# Side-chain substitutions in a minibinder against an LprI-domain protein

The target was the lysozyme inhibitor LprI N-terminal domain-containing protein from Ralstonia insidiosa.

Target sequence: MKEVWERNRLPTTTAQPAQQPSIDPWTAELARQADARIARQNAEAQTQQATIQRRSLNAGRCAELANDRNIITEWLRTAGSDADRARFRVLMQVNQSDLVRYGC

Starting minibinder: SEPEVRVRVSEEGILTVTVRFEGRTGTLTLPLSLIASEAWLETKAWALVEELLRGAADPAVISRTVDATMEALMRNPAVRAALEEARAQ

Computed backbone of the complex, before any changes:
């Protein structure tokens, strides 16, 4: 899913060419500090956006895994053969492992 | 007779699985991004086939139809890619 960060991203490095040598060193240093601050802010925003996307994906997975657990539980109660019951036990074991893996 | 299974993935990443057996048709639709593992997919395939065939076929036919469904799913490149991505998480 495309994120807002593309619309909120600071101008690219091409938006501001390198400072000309004729400006005083104090102004050049302030410009460098401002650029560094913006770069850090953008990196932090990208990290935050990635975290939000992962949480959204994991939330959907957790809901499906919880529903699956309920379904597999019913299948275990009603299995028509020992072979099917053994297969459902494997599905349940993996379901439990996936719930832990995704922090559900 | 034998089950017919069709697996499609849309440009948007929506997986559609259609199973047909003896005039009955069942369809499962889910986004690839929800695929957690192969076992998770098998759980979904089993639910689809149980709903389609419960009361109409014996357990061996249900199990074989699930196996056929899983074989079709695992042949699909987008499904395999989604499983690889989920495993890397």
């Amino acid at each position: 899913m495309k994120e807002v960060w593309e619309r909120n991203r600071l101008p690219t490095t091409t938006a501001q060419p390198a400072q000309q040598p004729s400006i005083d060193p104090w102004t050049a240093e302030l410009a460098r500090q401002a650029d560094a601050r913006i770069a850090r802010q953008n990196a932090e925003a990208q990290t935050q956006q990635a975290t939000i996307q992962r949480r959204s994906l994991n939330a959907g997975r957790c809901a499906e895994l919880a529903n699956d657990r309920n379904i597999i539980t019913e299948w275990l109660r009603t299995a028509g053969s020992d072979a099917d019951r053994a297969r459902f036990r494997v599905l349940m074991q993996v379901n439990q492992s996936d719930l832990v893996r995704y922090g559900c | 007779s034998e089950p017919e299974v069709r697996v499609r993935v849309s440009e948007e990443g929506i997986l559609t699985v259609t199973v047909r057996f003896e005039g009955r048709t069942g369809t499962l639709t889910l986004p690839l991004s929800l695929i957690a593992s192969e076992a998770w997919l098998e759980t979904k395939a089993w639910a689809l086939v149980e709903e389609l065939l419960r009361g109409a076929a014996d357990p061996a036919v249900i199990s074989r139809t699930v196996d056929a469904t899983m074989e079709a799913l695992m042949r699909n490149p987008a499904v395999r890619a989604a499983l690889e991505e989920a495993r890397a998480q």

All structures and outcomes described here were predicted by computation rather than measured.

## The first helix and its neighbors

Binding-wise, the binder's Ala39→Ser mutant was predicted to be impaired relative to the parent, meaning the best design so far. Both side chains rested against target Val94, so the likely cost was placing a polar hydroxyl beside a nonpolar surface. The starting design remained the parent, since only improvements were carried forward.

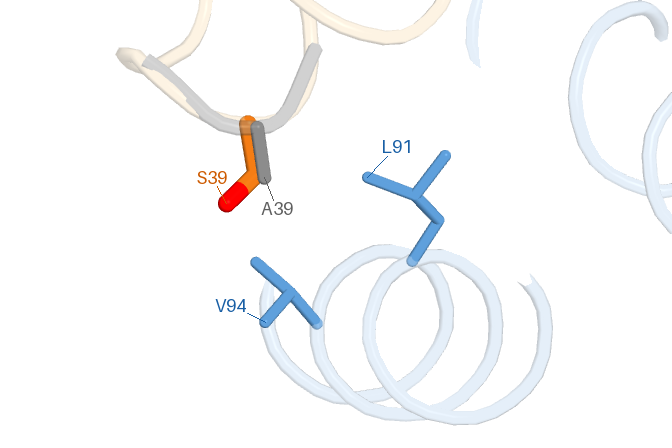
Ala39→Ser near target Leu91 and Val94, with the old side chain gray, the new one orange and target residues blue. The close-ups each come from a single predicted structure, whose polar contacts are dashed; the description keeps to bonds found in a majority of the models.

Given Trp46→Leu, the model expected diminished binding. The indole on the first helix had lain against target Trp75, Asp84, Arg87 and Phe88, whereas leucine reached only Trp75 and Phe88. Although hydrophobic, it was apparently too small to cover this surface.

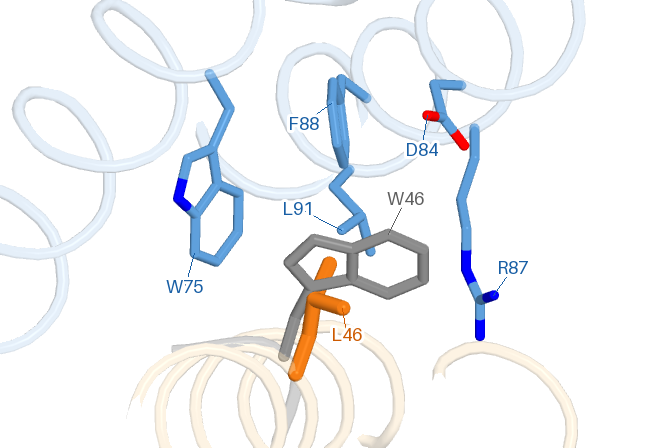
Trp46→Leu with target Trp75, Asp84, Arg87, Phe88 and Leu91.

When Ala47→Phe was introduced, the computed verdict for binding was essentially no change. Alanine touched target Trp75, and phenylalanine reached Ile71 as well. Meanwhile, binder Ser63 switched its hydrogen bond from target Arg87 to Asp84, and the binder's own Arg87 lost a backbone hydrogen bond to target Arg101. The gains and losses may have cancelled.

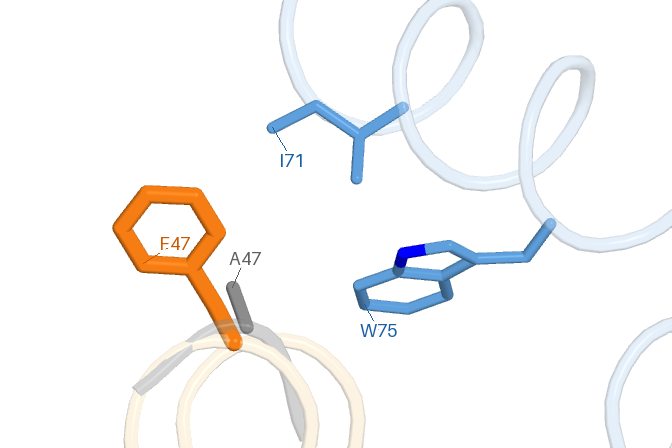
Ala47→Phe beside target Ile71 and Trp75.

Predicted binding of the Trp46→Lys mutant was severely impaired. Where tryptophan had nestled among target Trp75, Asp84, Arg87 and Phe88, lysine gave no reliable bound arrangement. A flexible, charged chain was probably a poor substitute for a broad ring among aromatic neighbors.

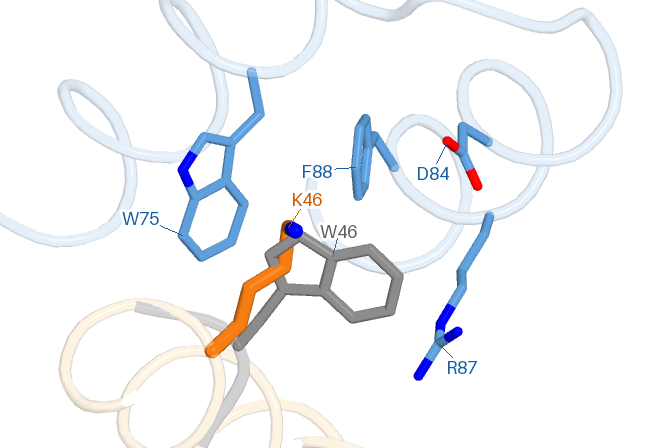
Trp46→Lys with target Trp75, Asp84, Arg87 and Phe88.

With Thr43→Ile, the model expected binding to be about the same. Isoleucine preserved threonine's contacts from the first helix to target Asp68, Ile72 and Trp75 and added Leu91, although some contacts elsewhere lapsed, including binder Trp40 against target Leu65. Both residues branch at the β-carbon, suggesting that shape mattered more than the hydroxyl.

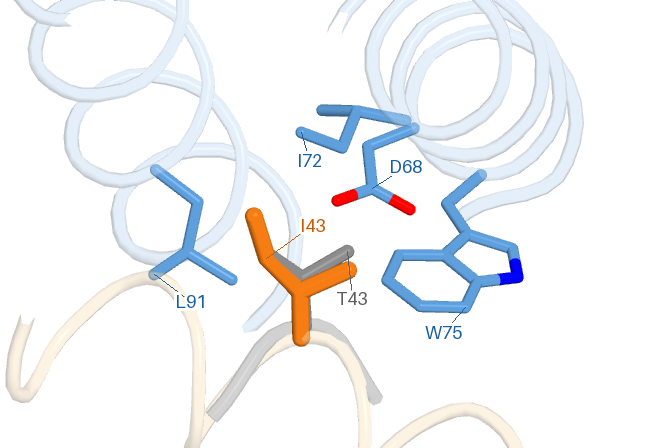
Thr43→Ile among target Asp68, Ile72, Trp75 and Leu91.

For Trp46→Asp, the predicted verdict was severe impairment, and the binder could not be placed with confidence. Aspartate presumably could not replace the ring's packing against target Trp75 and Phe88, and its charge may also have been repelled by target Asp84.

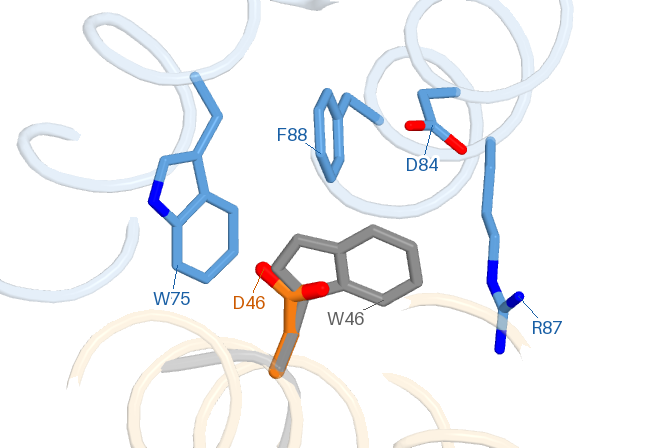
Trp46→Asp laid onto the parent's pose, with target Trp75, Asp84, Arg87 and Phe88.

In modelled binding, the Arg54→Lys mutant was improved, and it became the parent. Neither residue at this binder loop position made a lasting contact with the target, and binder Leu34 lost its contact with target Gly60. The contacts did not explain the gain.

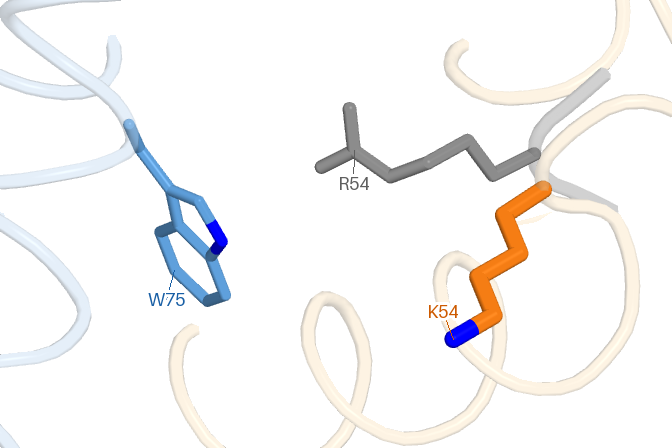
Binder Arg54→Lys, shown with target Trp75.

Given Lys44→Ala in this new parent, the model expected greatly diminished binding. Lysine had formed salt bridges from the first helix to target Glu64 and Asp68, and with alanine no dependable complex emerged. Pairing a positive charge with this acidic patch appeared to anchor the helix.

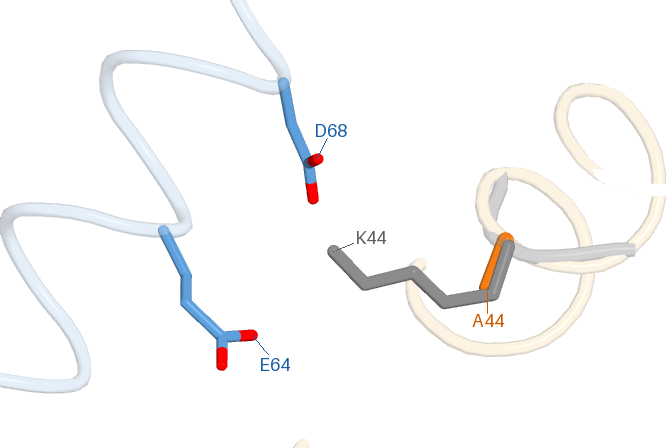
Lys44→Ala laid onto the parent's pose, with target Glu64 and Asp68.

## The C-terminus and the first two helices

When Gln89→Leu was introduced, the forecast for binding was little change. The binder's terminal residue exchanged a backbone hydrogen bond to target Arg101 for packing against Tyr102. Binder Ala36 gained backbone hydrogen bonds to both, but these additions brought no clear advantage.

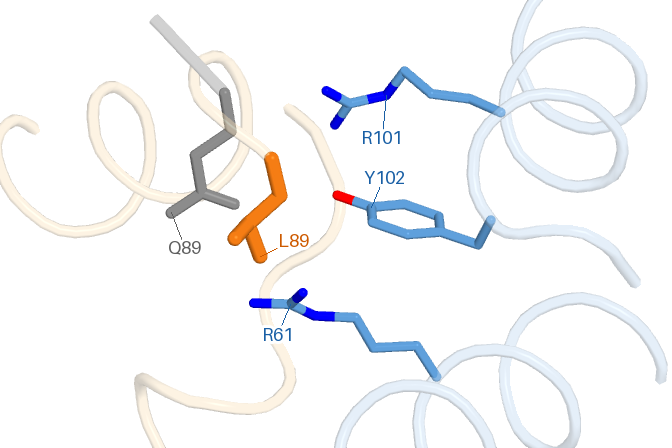
Gln89→Leu near target Arg61, Arg101 and Tyr102.

The Val66→Ala mutant was predicted to bind better, and the mutation joined Lys54 in the parent. Valine on the second helix had only grazed target Arg87, and alanine made no persistent contact. Elsewhere, binder Glu50 and Pro59 came to rest against target Trp75 and Gly80, respectively, and binder Ser63 hydrogen-bonded to target Asp84. The smaller side chain may have let neighboring residues settle against the target.

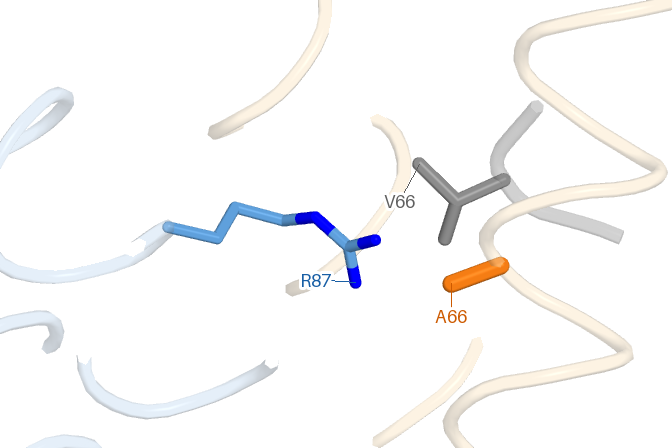
Val66→Ala beside target Arg87.

Given Glu42→Phe, weaker binding was expected. Both residues packed from the first helix against target Arg87 and Leu91, but only glutamate formed a salt bridge with the arginine. The recently acquired contacts of binder Glu50 and Ser63 also disappeared. New contacts from binder Leu34 and Ala36 apparently could not repay these losses.

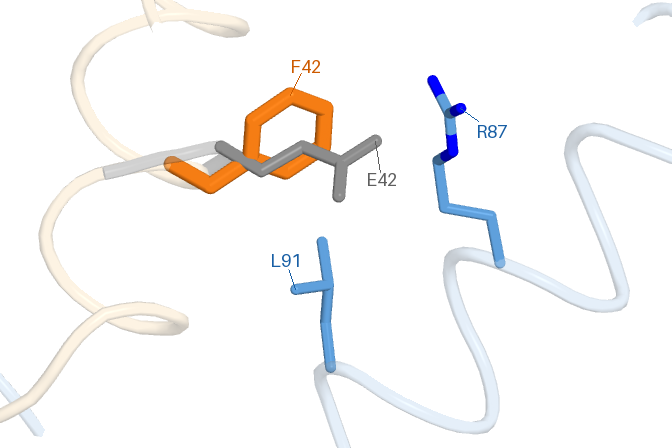
Glu42→Phe with target Arg87 and Leu91.

When Thr43→Asn was introduced, the computed verdict was a large impairment. Threonine had fitted against target Asp68, Ile72 and Trp75, whereas the mutant had no trustworthy docked position. Asparagine is similar in size but more polar and lacks the β-branch, which probably suited this largely nonpolar site poorly.

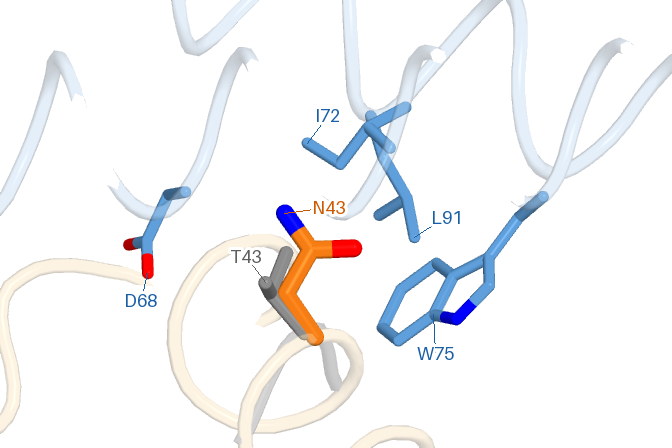
Thr43→Asn laid onto the parent's pose, with target Asp68, Ile72, Trp75 and Leu91.

Binding-wise, the Thr43→Tyr mutant was predicted to be much worse, and its placement was likewise uncertain. The space beside target Ile72 and Trp75 had accepted threonine and isoleucine, but a long aromatic side chain was probably too bulky for it.

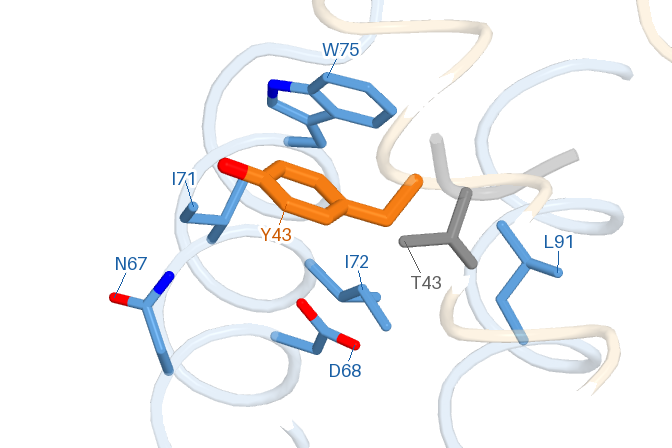
Thr43→Tyr among target Asn67, Asp68, Ile71, Ile72, Trp75 and Leu91.

With Pro59→Glu, the model expected diminished binding. Glutamate retained proline's contact from the second helix to target Gly80 and added a hydrogen bond to that residue's backbone, but it also lay against target Asp84. Repulsion between the carboxylates may have outweighed the new bond, and binder Trp46 and Ser63 both lost their contacts with that aspartate.

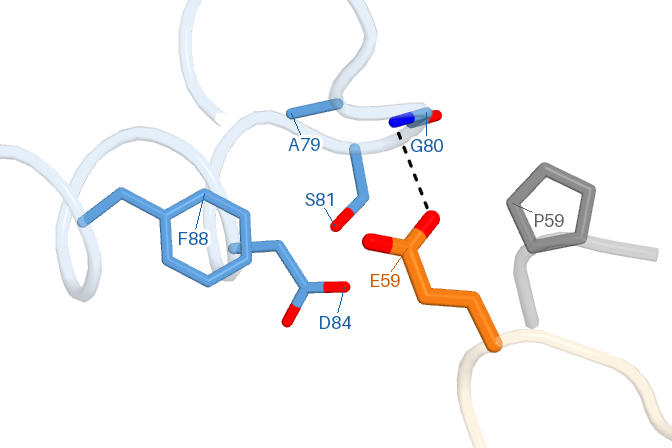
Pro59→Glu near target Ala79, Gly80, Ser81, Asp84 and Phe88.

For Trp40→Ser, the predicted verdict was improvement, and serine was carried forward with Lys54 and Ala66. Tryptophan on the first helix had touched and hydrogen-bonded to target Glu64, while serine bonded to Asp68 instead. Binder Leu30, Leu34 and Ala36 gained contacts with target Glu64, Gly60 and Leu65, respectively, although binder Trp46, Glu50 and Pro59 gave up some packing. A small polar residue plausibly suited the acidic patch while letting the preceding loop approach.

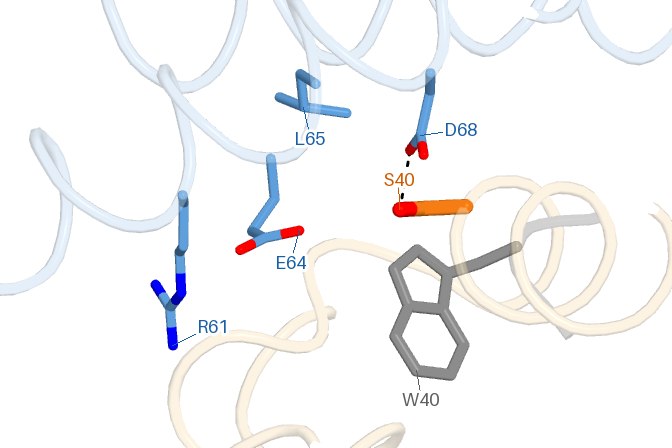
Trp40→Ser with target Arg61, Glu64, Leu65 and Asp68.

## The rim and outlying positions

Predicted binding of the Ala47→Ser mutant was about equal to that of the new parent. Serine touched target Ile71 and Trp75 just as alanine had. Together with the earlier phenylalanine mutant, this suggested a position tolerant of both size and polarity.

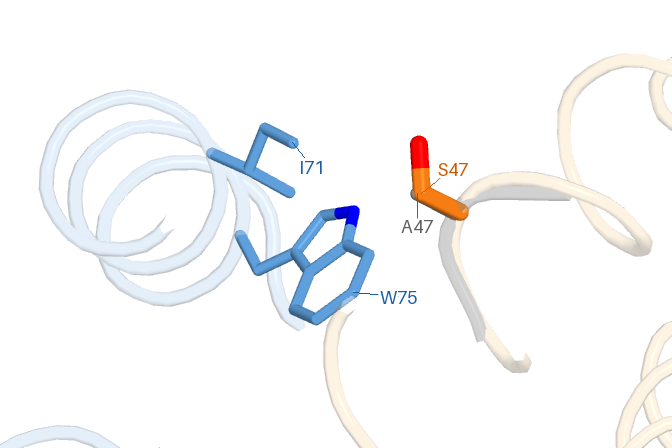
Ala47→Ser beside target Ile71 and Trp75.

Given Ala88→Glu, the model expected essentially unaltered binding. Either residue on the third helix merely brushed target Arg101, so the opposite charges formed no salt bridge. A new hydrogen bond from binder Gln89 to target Arg54 made no evident difference.

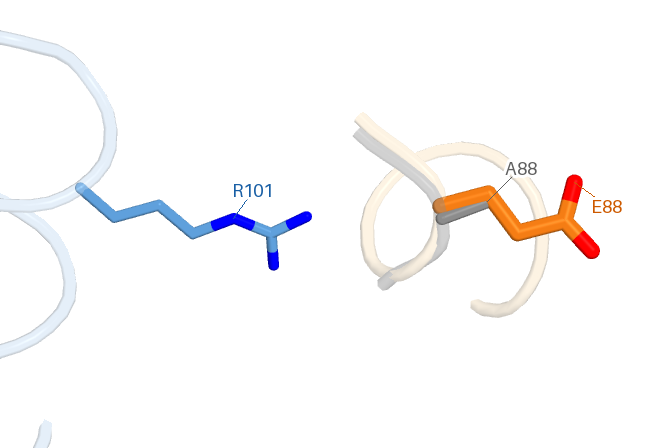
Ala88→Glu near target Arg101.

When Thr25→Glu was introduced, the computed verdict was no appreciable change. This position on the binder's third strand had no sustained contact with the target before or after mutation, which probably explained its indifference to the added charge.

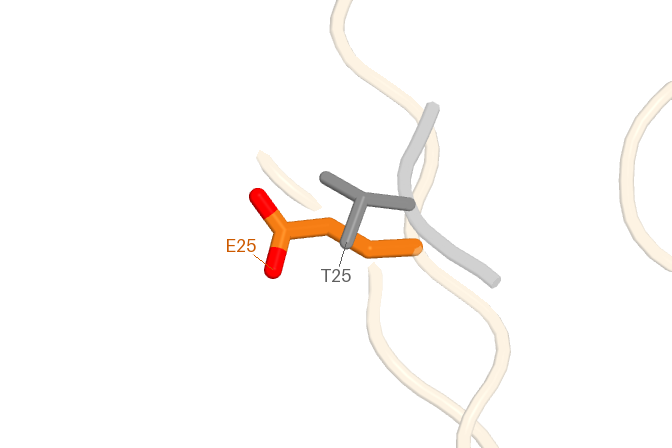
Thr25→Glu, with no target residue close enough to be drawn.

The Ala86→Val mutant was predicted to bind about as well as the parent. Both residues hydrogen-bonded from the third helix to target Arg101 through the backbone, an interaction that seemed to depend little on the side chain.

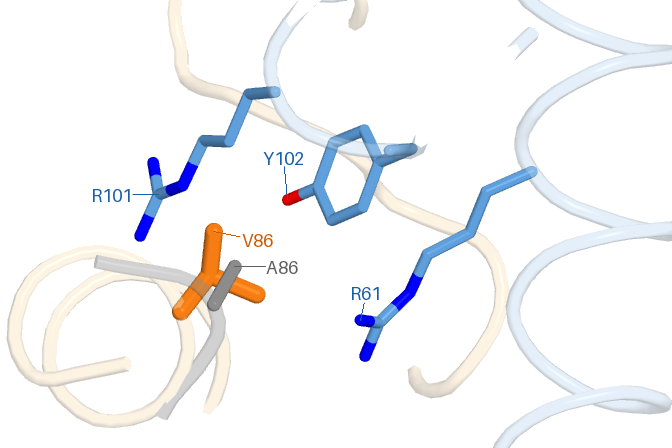
Ala86→Val near target Arg61, Arg101 and Tyr102.

## The interface as a whole

The best design in the series combined Trp40→Ser, Arg54→Lys and Val66→Ala. It ranked far above the starting design in predicted binding, and its interface was modelled with confidence.

Final sequence: SEPEVRVRVSEEGILTVTVRFEGRTGTLTLPLSLIASEASLETKAWALVEELLKGAADPAVISRTADATMEALMRNPAVRAALEEARAQ

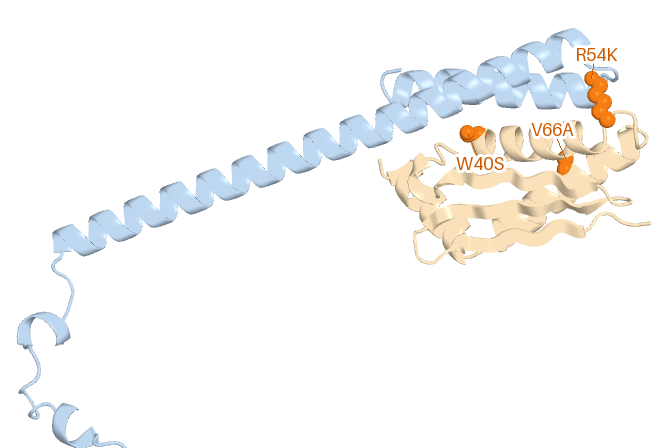
The final complex, with the target pale blue, the binder pale orange and side chains that differ from the start as orange spheres.

The predictions favored a binder whose first helix matched a nonpolar target surface flanked by charges. At its center, they called for a broad aromatic ring at binder position 46, against target Trp75 and Phe88, and a compact β-branched residue at position 43, against target Ile72 and Trp75. On either side, binder Lys44 paired with target Glu64 and Asp68, and binder Glu42 with target Arg87. Alanine was preferred to serine at position 39, facing target Val94. Smaller residues were favored at binder positions 40 and 66, as was lysine at 54 for reasons that remained unclear, while positions 25, 47, 86, 88 and 89 tolerated the substitutions tried.

The predictions argued against shrinking or charging binder residue 46, placing asparagine or a bulky ring at 43, removing the charges at 42 or 44, and bringing an acidic side chain close to target Asp84.